# Editing an antibody against beta-soluble NSF attachment protein

The target is beta-soluble NSF attachment protein from Percomorphaceae: MGRFTIAAKHHITIAEIYESELVDIEKVAMSTMDNPLLKYNAKEYFFKASLCHFIVDELNAKLAIEKYEEMFPAFTDSRELKLLKKLLEAHEEQNSEAFTEAVKEFDSVSRLDQWLTTMLLRIKKTIQGDAGDLK

The starting antibody Fv, with its heavy chain (HC) and light chain (LC) each numbered sequentially: VH: EVQLQQSGPELVKPGASVKISCKASGYTFTDYEMHWVKQSHGKSLEWVGYTFPFLDRTGYNQKFKSKATLTLDNSSRTAYMELRSLTSEDSAVYYCVRGGNKDEIPNEMYWGQGTTLTVSS VL: DIKMTQSPSSMYASLGERVTITCKASQGISNYLSWFQQKPGKSPKTLIYRASNLGDGVPSRFSGSGSGQDYSLTISSLEYEDMGIYYCLQENNYPRTFGAGTKLELK

Structure prediction before any mutation:
Amino acid sequence: MGRFTIAAKHHITIAEIYESELVDIEKVAMSTMDNPLLKYNAKEYFFKASLCHFIVDELNAKLAIEKYEEMFPAFTDSRELKLLKKLLEAHEEQNSEAFTEAVKEFDSVSRLDQWLTTMLLRIKKTIQGDAGDLK
Amino acid sequence: EVQLQQSGPELVKPGASVKISCKASGYTFTDYEMHWVKQSHGKSLEWVGYTFPFLDRTGYNQKFKSKATLTLDNSSRTAYMELRSLTSEDSAVYYCVRGGNKDEIPNEMYWGQGTTLTVSS
Amino acid sequence: DIKMTQSPSSMYASLGERVTITCKASQGISNYLSWFQQKPGKSPKTLIYRASNLGDGVPSRFSGSGSGQDYSLTISSLEYEDMGIYYCLQENNYPRTFGAGTKLELK
């Protein structure tokens, strides 16, 4: 995970870093969704996998979400997928304020863990016109 | 360039309240935590708490939980600290500090110029 | 609360001298330690973050080292402008806690 320590270094390697993590997350999601005792946790793993696709680009996220809904139909009604759809819309519109408001609303009901918080902030920073310190 | 502009010095009577502001510029306000630090006369530094605009989270040092209220106004990129029921022990210089959570890089701290609070009877 | 024990509380040093200031945490803090300098009447300025990373615009004569509970700030060759008070801060746990400071004065 030290490979994620500086955002400015990610222009070549960020997709490579998340590809390995994505494989592991998808494996856990698939095994979890088939387990009646653990299936509640599957939606969180599909959420994390979707964010790994999202950091690559919006189309990757949309395609992954369609695949995950087919594999795990309960994902369709999840709070996690509803958030992903809001985030995709905000990101496509280059609306960092709408992105942030959607994340805050989700967090106020179910607290986001540190991995999710870091990933969502990194995705927000990819919004077109992300000036960092100039805003 | 990161800049944190704090409100000016305050001279107040015991029992009053004061609200100190910290206006941020030179960075994306929502991406970093804002911390507050008390420096008592001499050298003593104490962390008061933080706000995180991205998630609208607030955390306090237990010592200050009944004394301080930390708030944000994202539209003006301003953080606030309200101190209530003031006593002479609250007389200090108060700093806002832009930092990140421990997992954000870079997480270098940037300090405001300080706000001197004097509580005298 | 993590107690930060900073040593020495004050010291005198000559120009060009190598200076070392230490902080010991009451438990491991995984390199989440910052060093900063405060000159009289001024706000603090960050020197080192994450134990060993040099802050923006900070001269290379400053360096940080350490791990676990034990951390050091080193000035390789003291300059006149380095006079002031130096503090450490741990950022591993809430509440964040500071060392008591080291006053550095010219001999």
């Amino acid at each position: 995970m030290g490979r994620f320590t500086i955002a400015a270094k990610h222009h070549i390697t960020i997709a490579e870093i998340y590809e390995s993590e994505l494989v592991d997350i998808e494996k856990v999601a698939m095994s979890t969704m088939d387990n009646p005792l653990l299936k509640y946790n599957a939606k969180e793993y599909f959420f994390k996998a979707s964010l790994c696709h999202f950091i690559v680009d919006e189309l990757n996220a949309k395609l992954a979400i369609e695949k995950y809904e087919e594999m795990f139909p309960a994902f369709t009604d999840s709070r996690e997928l509803k958030l992903l759809k809001k985030l995709l819309e905000a990101h496509e519109e280059q609306n960092s304020e709408a992105f942030t408001e959607a994340v805050k609303e989700f967090d106020s009901v179910s607290r986001l863990d540190q991995w999710l918080t870091t990933m969502l902030l990194r995705i927000k920073k990819t919004i077109q016109g992300d000036a960092g310190d100039l805003k | 360039e990161v800049q944190l502009q704090q409100s000016g010095p305050e001279l107040v009577k015991p029992g009053a309240s004061v609200k100190i502001s910290c206006k941020a510029s030179g960075y994306t306000f929502t991406d970093y935590e804002m911390h507050w630090v008390k420096q008592s006369h001499g050298k003593s530094l104490e962390w008061v708490g933080y706000t995180f605009p991205f998630l609208d989270r607030t955390g306090y040092n237990q010592k200050f939980k009944s004394k301080a209220t930390l708030t944000l106004d994202n539209s003006s990129r301003t953080a606030y600290m309200e101190l209530r029921s003031l006593t002479s022990e609250d007389s200090a210089v108060y700093y806002c500090v832009r930092g990140g959570n421990k997992d954000e890089i870079p997480n270098e701290m940037y300090w405001g110029q300080g706000t001197t609070l004097t509580v005298s009877s | 609360d993590i107690k930060m024990t900073q040593s020495p509380s004050s010291m005198y040093a000559s120009l060009g001298e190598r200076v070392t200031i230490t902080c010991k945490a009451s438990q491991g803090i995984s390199n989440y330690l910052s060093w900063f300098q405060q000159k009289p009447g001024k706000s603090p300025k960050t020197l080192i973050y994450r134990a060993s990373n040099l802050g923006d615009g900070v001269p290379s004569r400053f360096s940080g080292s350490g791990s676990g509970q034990d951390y050091s700030l080193t000035i390789s060759s003291l300059e006149y402008e380095d006079m002031g008070i130096y503090y450490c801060l741990q950022e591993n746990n809430y509440p964040r806690t500071f060392g008591a400071g080291t006053k550095l004065e010219l001999k």

All structures and effects on binding here are computed predictions, not measurements.

## Step 1: HC D56G

Problem: What is HC D56G, in CDR-H2, likely to do to binding?

Solution: Likely enhance it, so it becomes the running best. The aspartate rests against target K104 without forming a salt bridge, and glycine only grazes that lysine. Elsewhere, HC E104 gains a salt bridge to target K125, HC D103 shifts from target Q114 to T118, and HC F54 loses touch with target T117. Glycine's small size and flexible backbone may let the loops settle more comfortably.

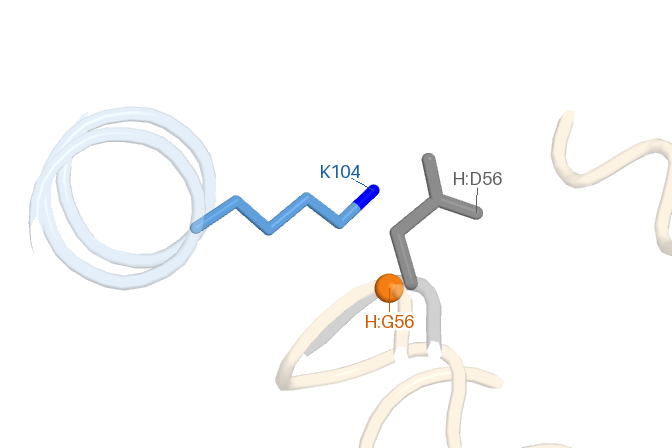
HC D56G beside target K104, with the old side chain in gray, the new one in orange and the target's residues in blue. Dashes in these pictures mark polar contacts in a single prediction; the text follows the consensus of the predictions, so the two can differ.

## Step 2: HC G100A

Problem: What does HC G100A do to the predicted strength of the complex?

Solution: Nothing notable, and the running best stays. Neither glycine nor alanine at this CDR-H3 position keeps a steady contact with the target, so the added methyl group seems to have nothing to work with.

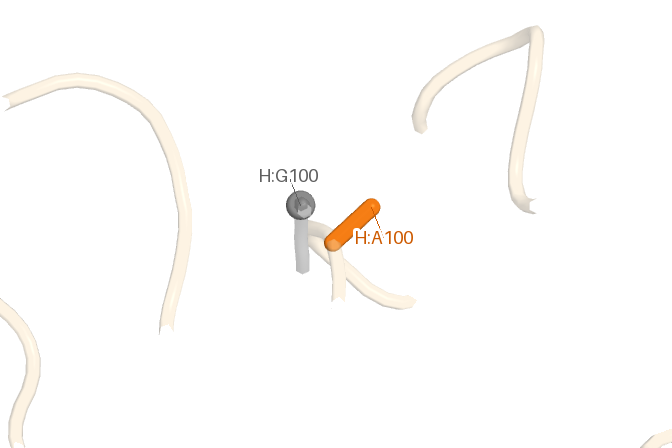
HC G100A, with no target residue close enough to draw.

## Step 3: HC E104M

Problem: Is HC E104M, in CDR-H3, a predicted upgrade?

Solution: No, a large downgrade, and it is dropped. The glutamate lies against target L121 and pairs with target K125. With methionine, the antibody has no reliable placement on the target. Methionine could offer nonpolar contact to a leucine but cannot form a salt bridge, so the lost charge is a plausible cause.

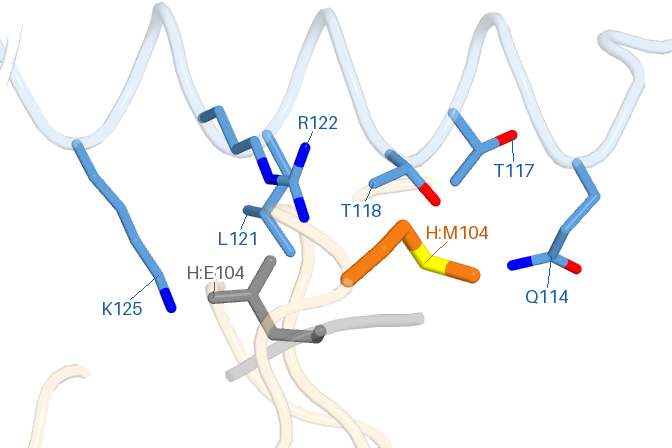
HC E104M laid onto the earlier design's pose, near target L121, R122 and K125.

## Step 4: HC T28I

Problem: How does the HC T28I variant compare with the running best in predicted affinity?

Solution: It matches it closely and is not kept. In CDR-H1, threonine touches target G132, while isoleucine meets target D130 and D133. HC D103 also loses its contact with target T118. A hydrocarbon side chain probably has little to gain among aspartates.

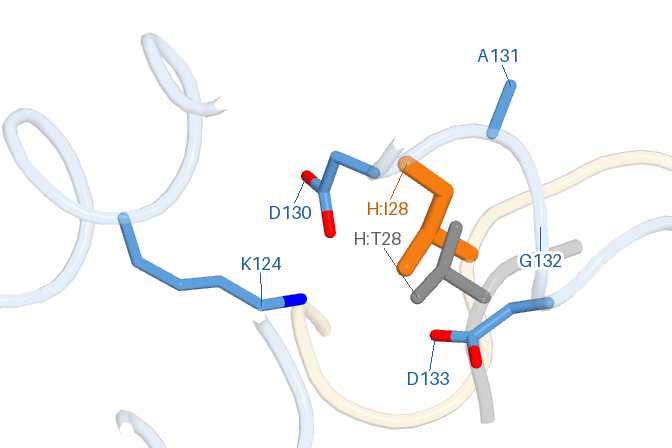
HC T28I near target D130, G132 and D133.

## Step 5: HC N101P

Problem: What is HC N101P, in CDR-H3, likely to do to binding?

Solution: Likely enhance it, and the edit carries forward. Asparagine hydrogen-bonds to target Q114, whereas proline only brushes target Q114 and L121. HC D103 also slips off target T118. These thinner contacts don't explain the gain. Proline restricts the backbone and might hold the loop in a useful shape.

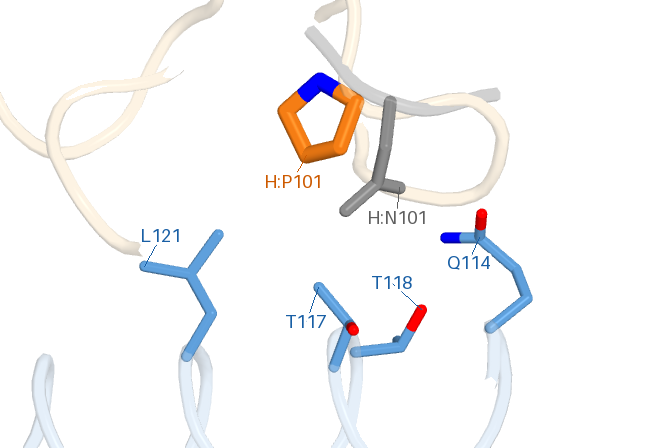
HC N101P near target Q114, T117, T118 and L121.

## Step 6: LC N92Y

Problem: What does LC N92Y do to the predicted strength of the complex?

Solution: Very little, so asparagine stays. This CDR-L3 position makes no lasting contact with the target before or after the edit. Tyrosine is common in antibody interfaces, but here its ring appears to be out of reach.

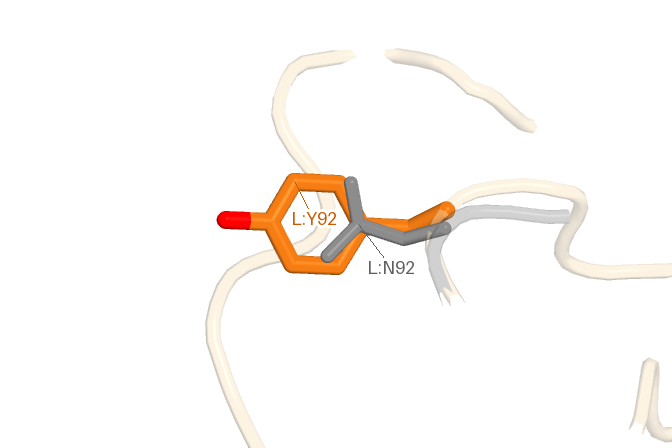
LC N92Y, with no target residue near enough to be shown.

## Step 7: HC P53E and R57D

Problem: Is the CDR-H2 pair HC P53E and R57D a predicted upgrade?

Solution: No, a steep downgrade, and neither edit is kept. HC P53 only skims target T100 and K104. HC R57 forms a salt bridge with target D107, hydrogen-bonds to the backbone of target L112 and lies against target R111 despite their like charges.

The variant yields no trustworthy binding pose. Aspartate at HC 57 would put a negative charge near target D107, while replacing proline could loosen the loop. Either edit, or both, could be responsible.

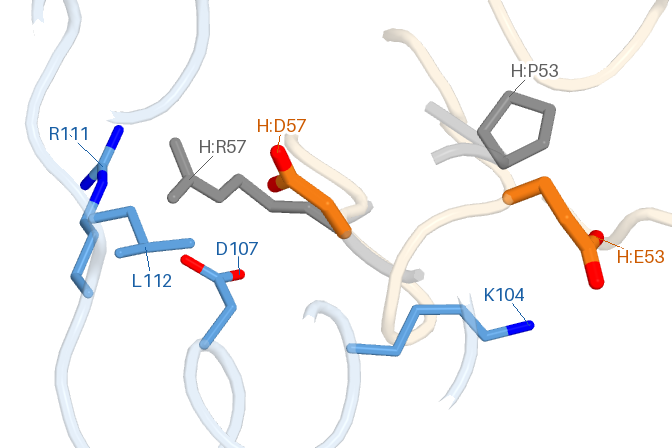
HC P53E and R57D laid onto the earlier design's pose, near target K104, D107, R111 and L112.

## Step 8: HC T28Y and D103H

Problem: How does the variant with HC T28Y and D103H compare with the running best in predicted affinity?

Solution: It falls short, and both edits are set aside. In CDR-H1, threonine touches only target G132. Tyrosine spreads across target R3, Q128, D133 and L134, hydrogen-bonding to R3 and the backbone of D130.

In CDR-H3, aspartate sits at the fringe of target Q114, T118 and R122. Histidine presses against Q114 and hydrogen-bonds to it, while its backbone bonds to R122. HC R77 also reaches target K135. The richer contacts don't account for the decline, and neither edit can be singled out.

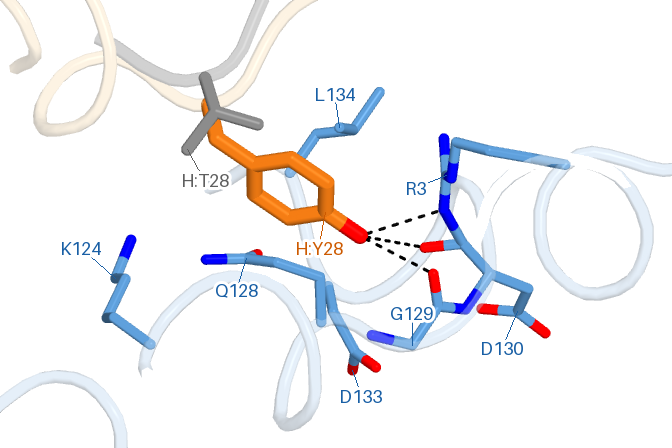
HC T28Y among target R3, Q128, D130, D133 and L134.

## Step 9: HC G56Q

Problem: What is HC G56Q likely to do to binding?

Solution: Likely diminish it greatly, so glycine stays. Glutamine rests on target K104, which glycine hardly reaches. HC F54 trades target F99 for T100, HC L55 picks up target V103, and HC R77 hydrogen-bonds to the backbone of target K135.

Both aspartate and glutamine lean on target K104, and both fare worse than glycine. That suggests this spot in CDR-H2 needs room or backbone freedom more than another contact.

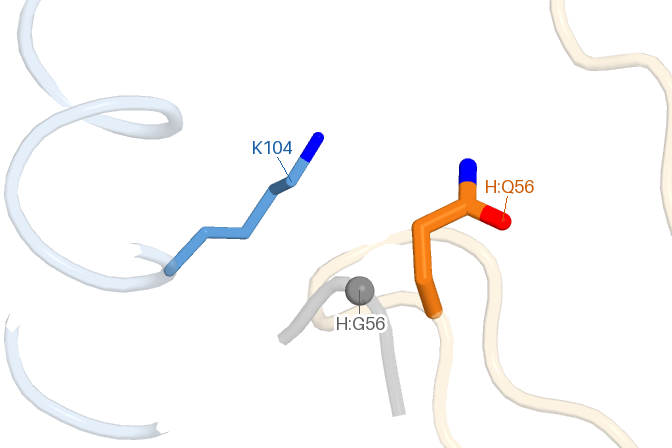
HC G56Q beside target K104.

## Step 10: HC G26S

Problem: What does HC G26S, in CDR-H1, do to the predicted strength of the complex?

Solution: Nothing notable, and it is not adopted. Glycine grazes target L134, and serine grazes both L134 and K135. Such glancing contact with the very end of the target chain probably counts for little.

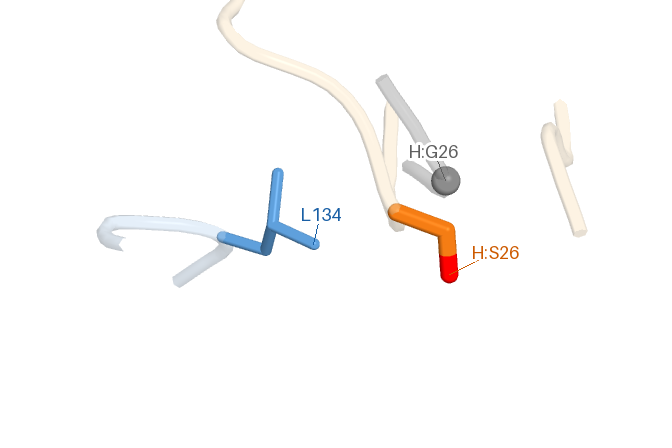
HC G26S near target L134.

## Step 11: HC R57F

Problem: Is HC R57F a predicted upgrade?

Solution: No, a severe downgrade, and arginine stays. The variant finds no dependable pose. Phenylalanine removes the like-charge pairing with target R111, but it can supply neither the salt bridge to target D107 nor the hydrogen bond to the target L112 backbone. This edit isolates HC 57 and suggests that arginine's polar bonds outweigh any repulsion.

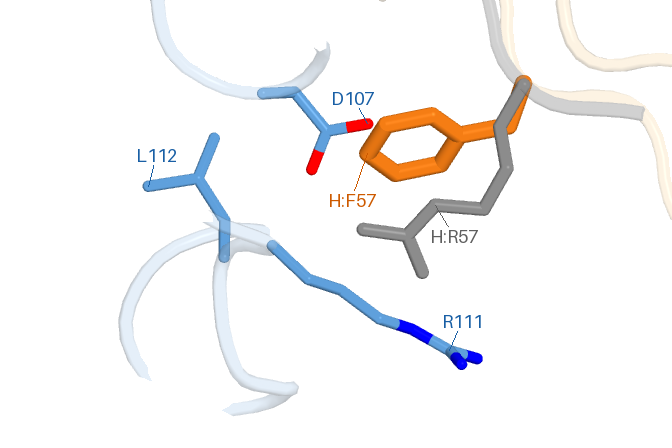
HC R57F laid onto the earlier design's pose, near target D107, R111 and L112.

## Step 12: HC L55K

Problem: How does the HC L55K variant compare with the running best in predicted affinity?

Solution: It falls far short and is discarded. This CDR-H2 leucine nestles against target D107 and T117, and with lysine the complex has no convincing arrangement. Although D107 might look like a partner for lysine, it already pairs with HC R57. Tucking another charge between the target's helices probably costs more than it returns.

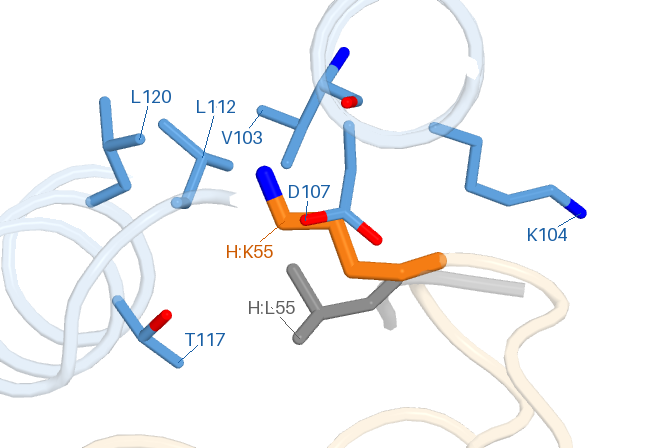
HC L55K laid onto the earlier design's pose, near target V103, D107, T117 and L120.

## Step 13: HC F29H

Problem: What is HC F29H, in CDR-H1, likely to do to binding?

Solution: Likely nothing, and the running best is unchanged. Neither ring holds a steady contact with the target, which may be why the more polar histidine makes so little difference.

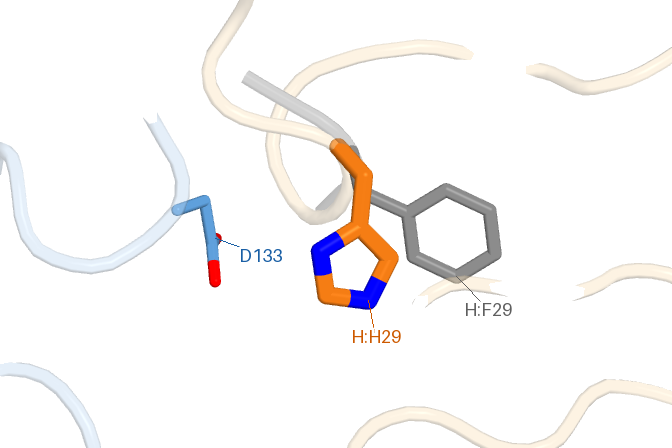
HC F29H, with target D133 nearby.

## Step 14: HC P101F and I105L

Problem: What do HC P101F and I105L, both in CDR-H3, do to the predicted strength of the complex?

Solution: They strengthen it, and both join the running best. Where proline only brushes target Q114 and L121, phenylalanine lies across target Q114, T117 and T118. Isoleucine has no steady contact, but leucine settles against target L121 and K125. HC F54 also regains target T117.

Together, the new side chains cover more of one target helix, plausibly shielding its nonpolar surfaces from water. Their separate contributions are unknown.

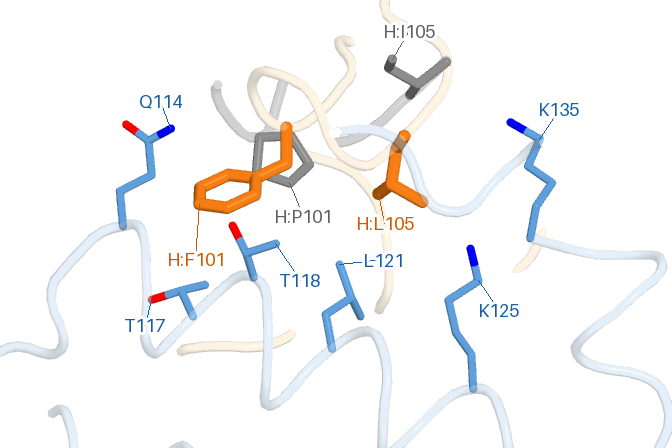
HC P101F and I105L near target Q114, T117, T118, L121 and K125.

## Step 15: HC T30E and F54Q

Problem: Is the pair HC T30E and F54Q a predicted upgrade?

Solution: No, a major downgrade, and both are dropped. HC T30, in CDR-H1, hydrogen-bonds to target K124. HC F54, in CDR-H2, sits in a largely hydrophobic patch formed by target F99, V103, T117, L120, L121 and K124.

No credible pose emerges for the variant. Glutamate could in principle pair with the lysine, while polar glutamine seems a poor match for the patch, but this step cannot separate their effects.

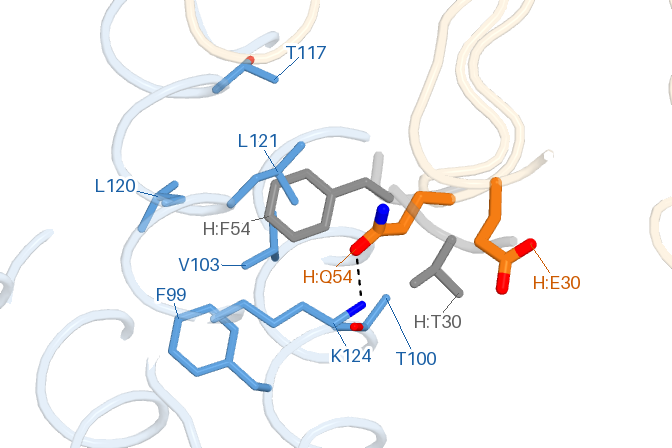
HC T30E and F54Q laid onto the earlier design's pose, near target F99, V103, L120, L121 and K124.

## Step 16: HC F54L

Problem: How does the HC F54L variant compare with the running best in predicted affinity?

Solution: It falls far below it, so phenylalanine stays. Leucine replaces the ring that sits against target F99, V103, L120 and their neighbors, and the antibody again has no reliable placement. Since leucine is also nonpolar, hydrophobicity alone seems insufficient. The patch probably needs the size and flat shape of the ring.

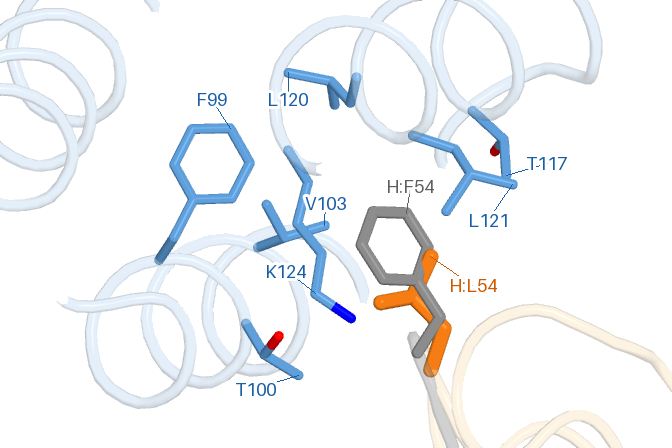
HC F54L laid onto the earlier design's pose, near target F99, V103, L120 and L121.

## The best design

The overall best comes from step 14 and carries HC D56G, N101F (by way of proline) and I105L. It is predicted to bind far better than the starting design, and its interface is modelled with confidence.

Its sequence is: VH: EVQLQQSGPELVKPGASVKISCKASGYTFTDYEMHWVKQSHGKSLEWVGYTFPFLGRTGYNQKFKSKATLTLDNSSRTAYMELRSLTSEDSAVYYCVRGGFKDELPNEMYWGQGTTLTVSS VL: DIKMTQSPSSMYASLGERVTITCKASQGISNYLSWFQQKPGKSPKTLIYRASNLGDGVPSRFSGSGSGQDYSLTISSLEYEDMGIYYCLQENNYPRTFGAGTKLELK

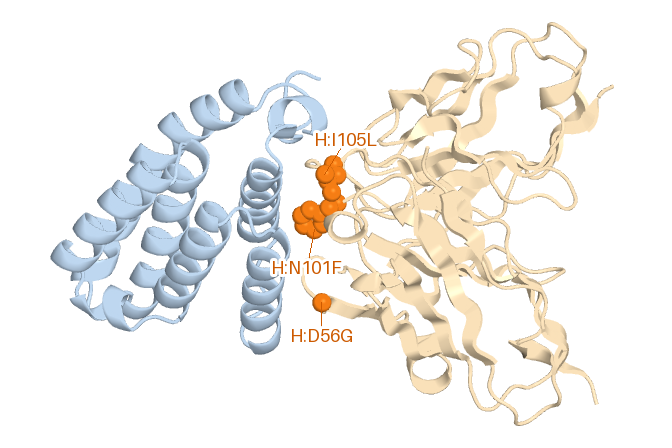
The whole final complex, with the target in pale blue, the binder in pale orange and the side chains that differ from the start as orange spheres.

## What this target wants

The predictions favor a heavy chain grip on the target's helices. In CDR-H2, that means phenylalanine at HC 54 against target F99, V103, L120 and L121, leucine at HC 55, glycine at HC 56, and arginine at HC 57 to bond with target D107 and the L112 backbone.

In CDR-H3, they favor the hydrophobic pair HC F101 and L105 along the helix running from target Q114 to K125. They also favor glutamate at HC 104, which pairs with target K125 early on and R122 in the final design. In CDR-H1, HC T30 and D31 hold target K124 through a hydrogen bond and a salt bridge, though neither is tested alone.

The predictions argue against a smaller or polar side chain at HC 54, lysine at HC 55, added bulk at HC 56, and removing the charge at HC 57 or 104. Edits that stay clear of the target or only reach its tail bring no predicted gain, and extra contacts alone are no guarantee of one.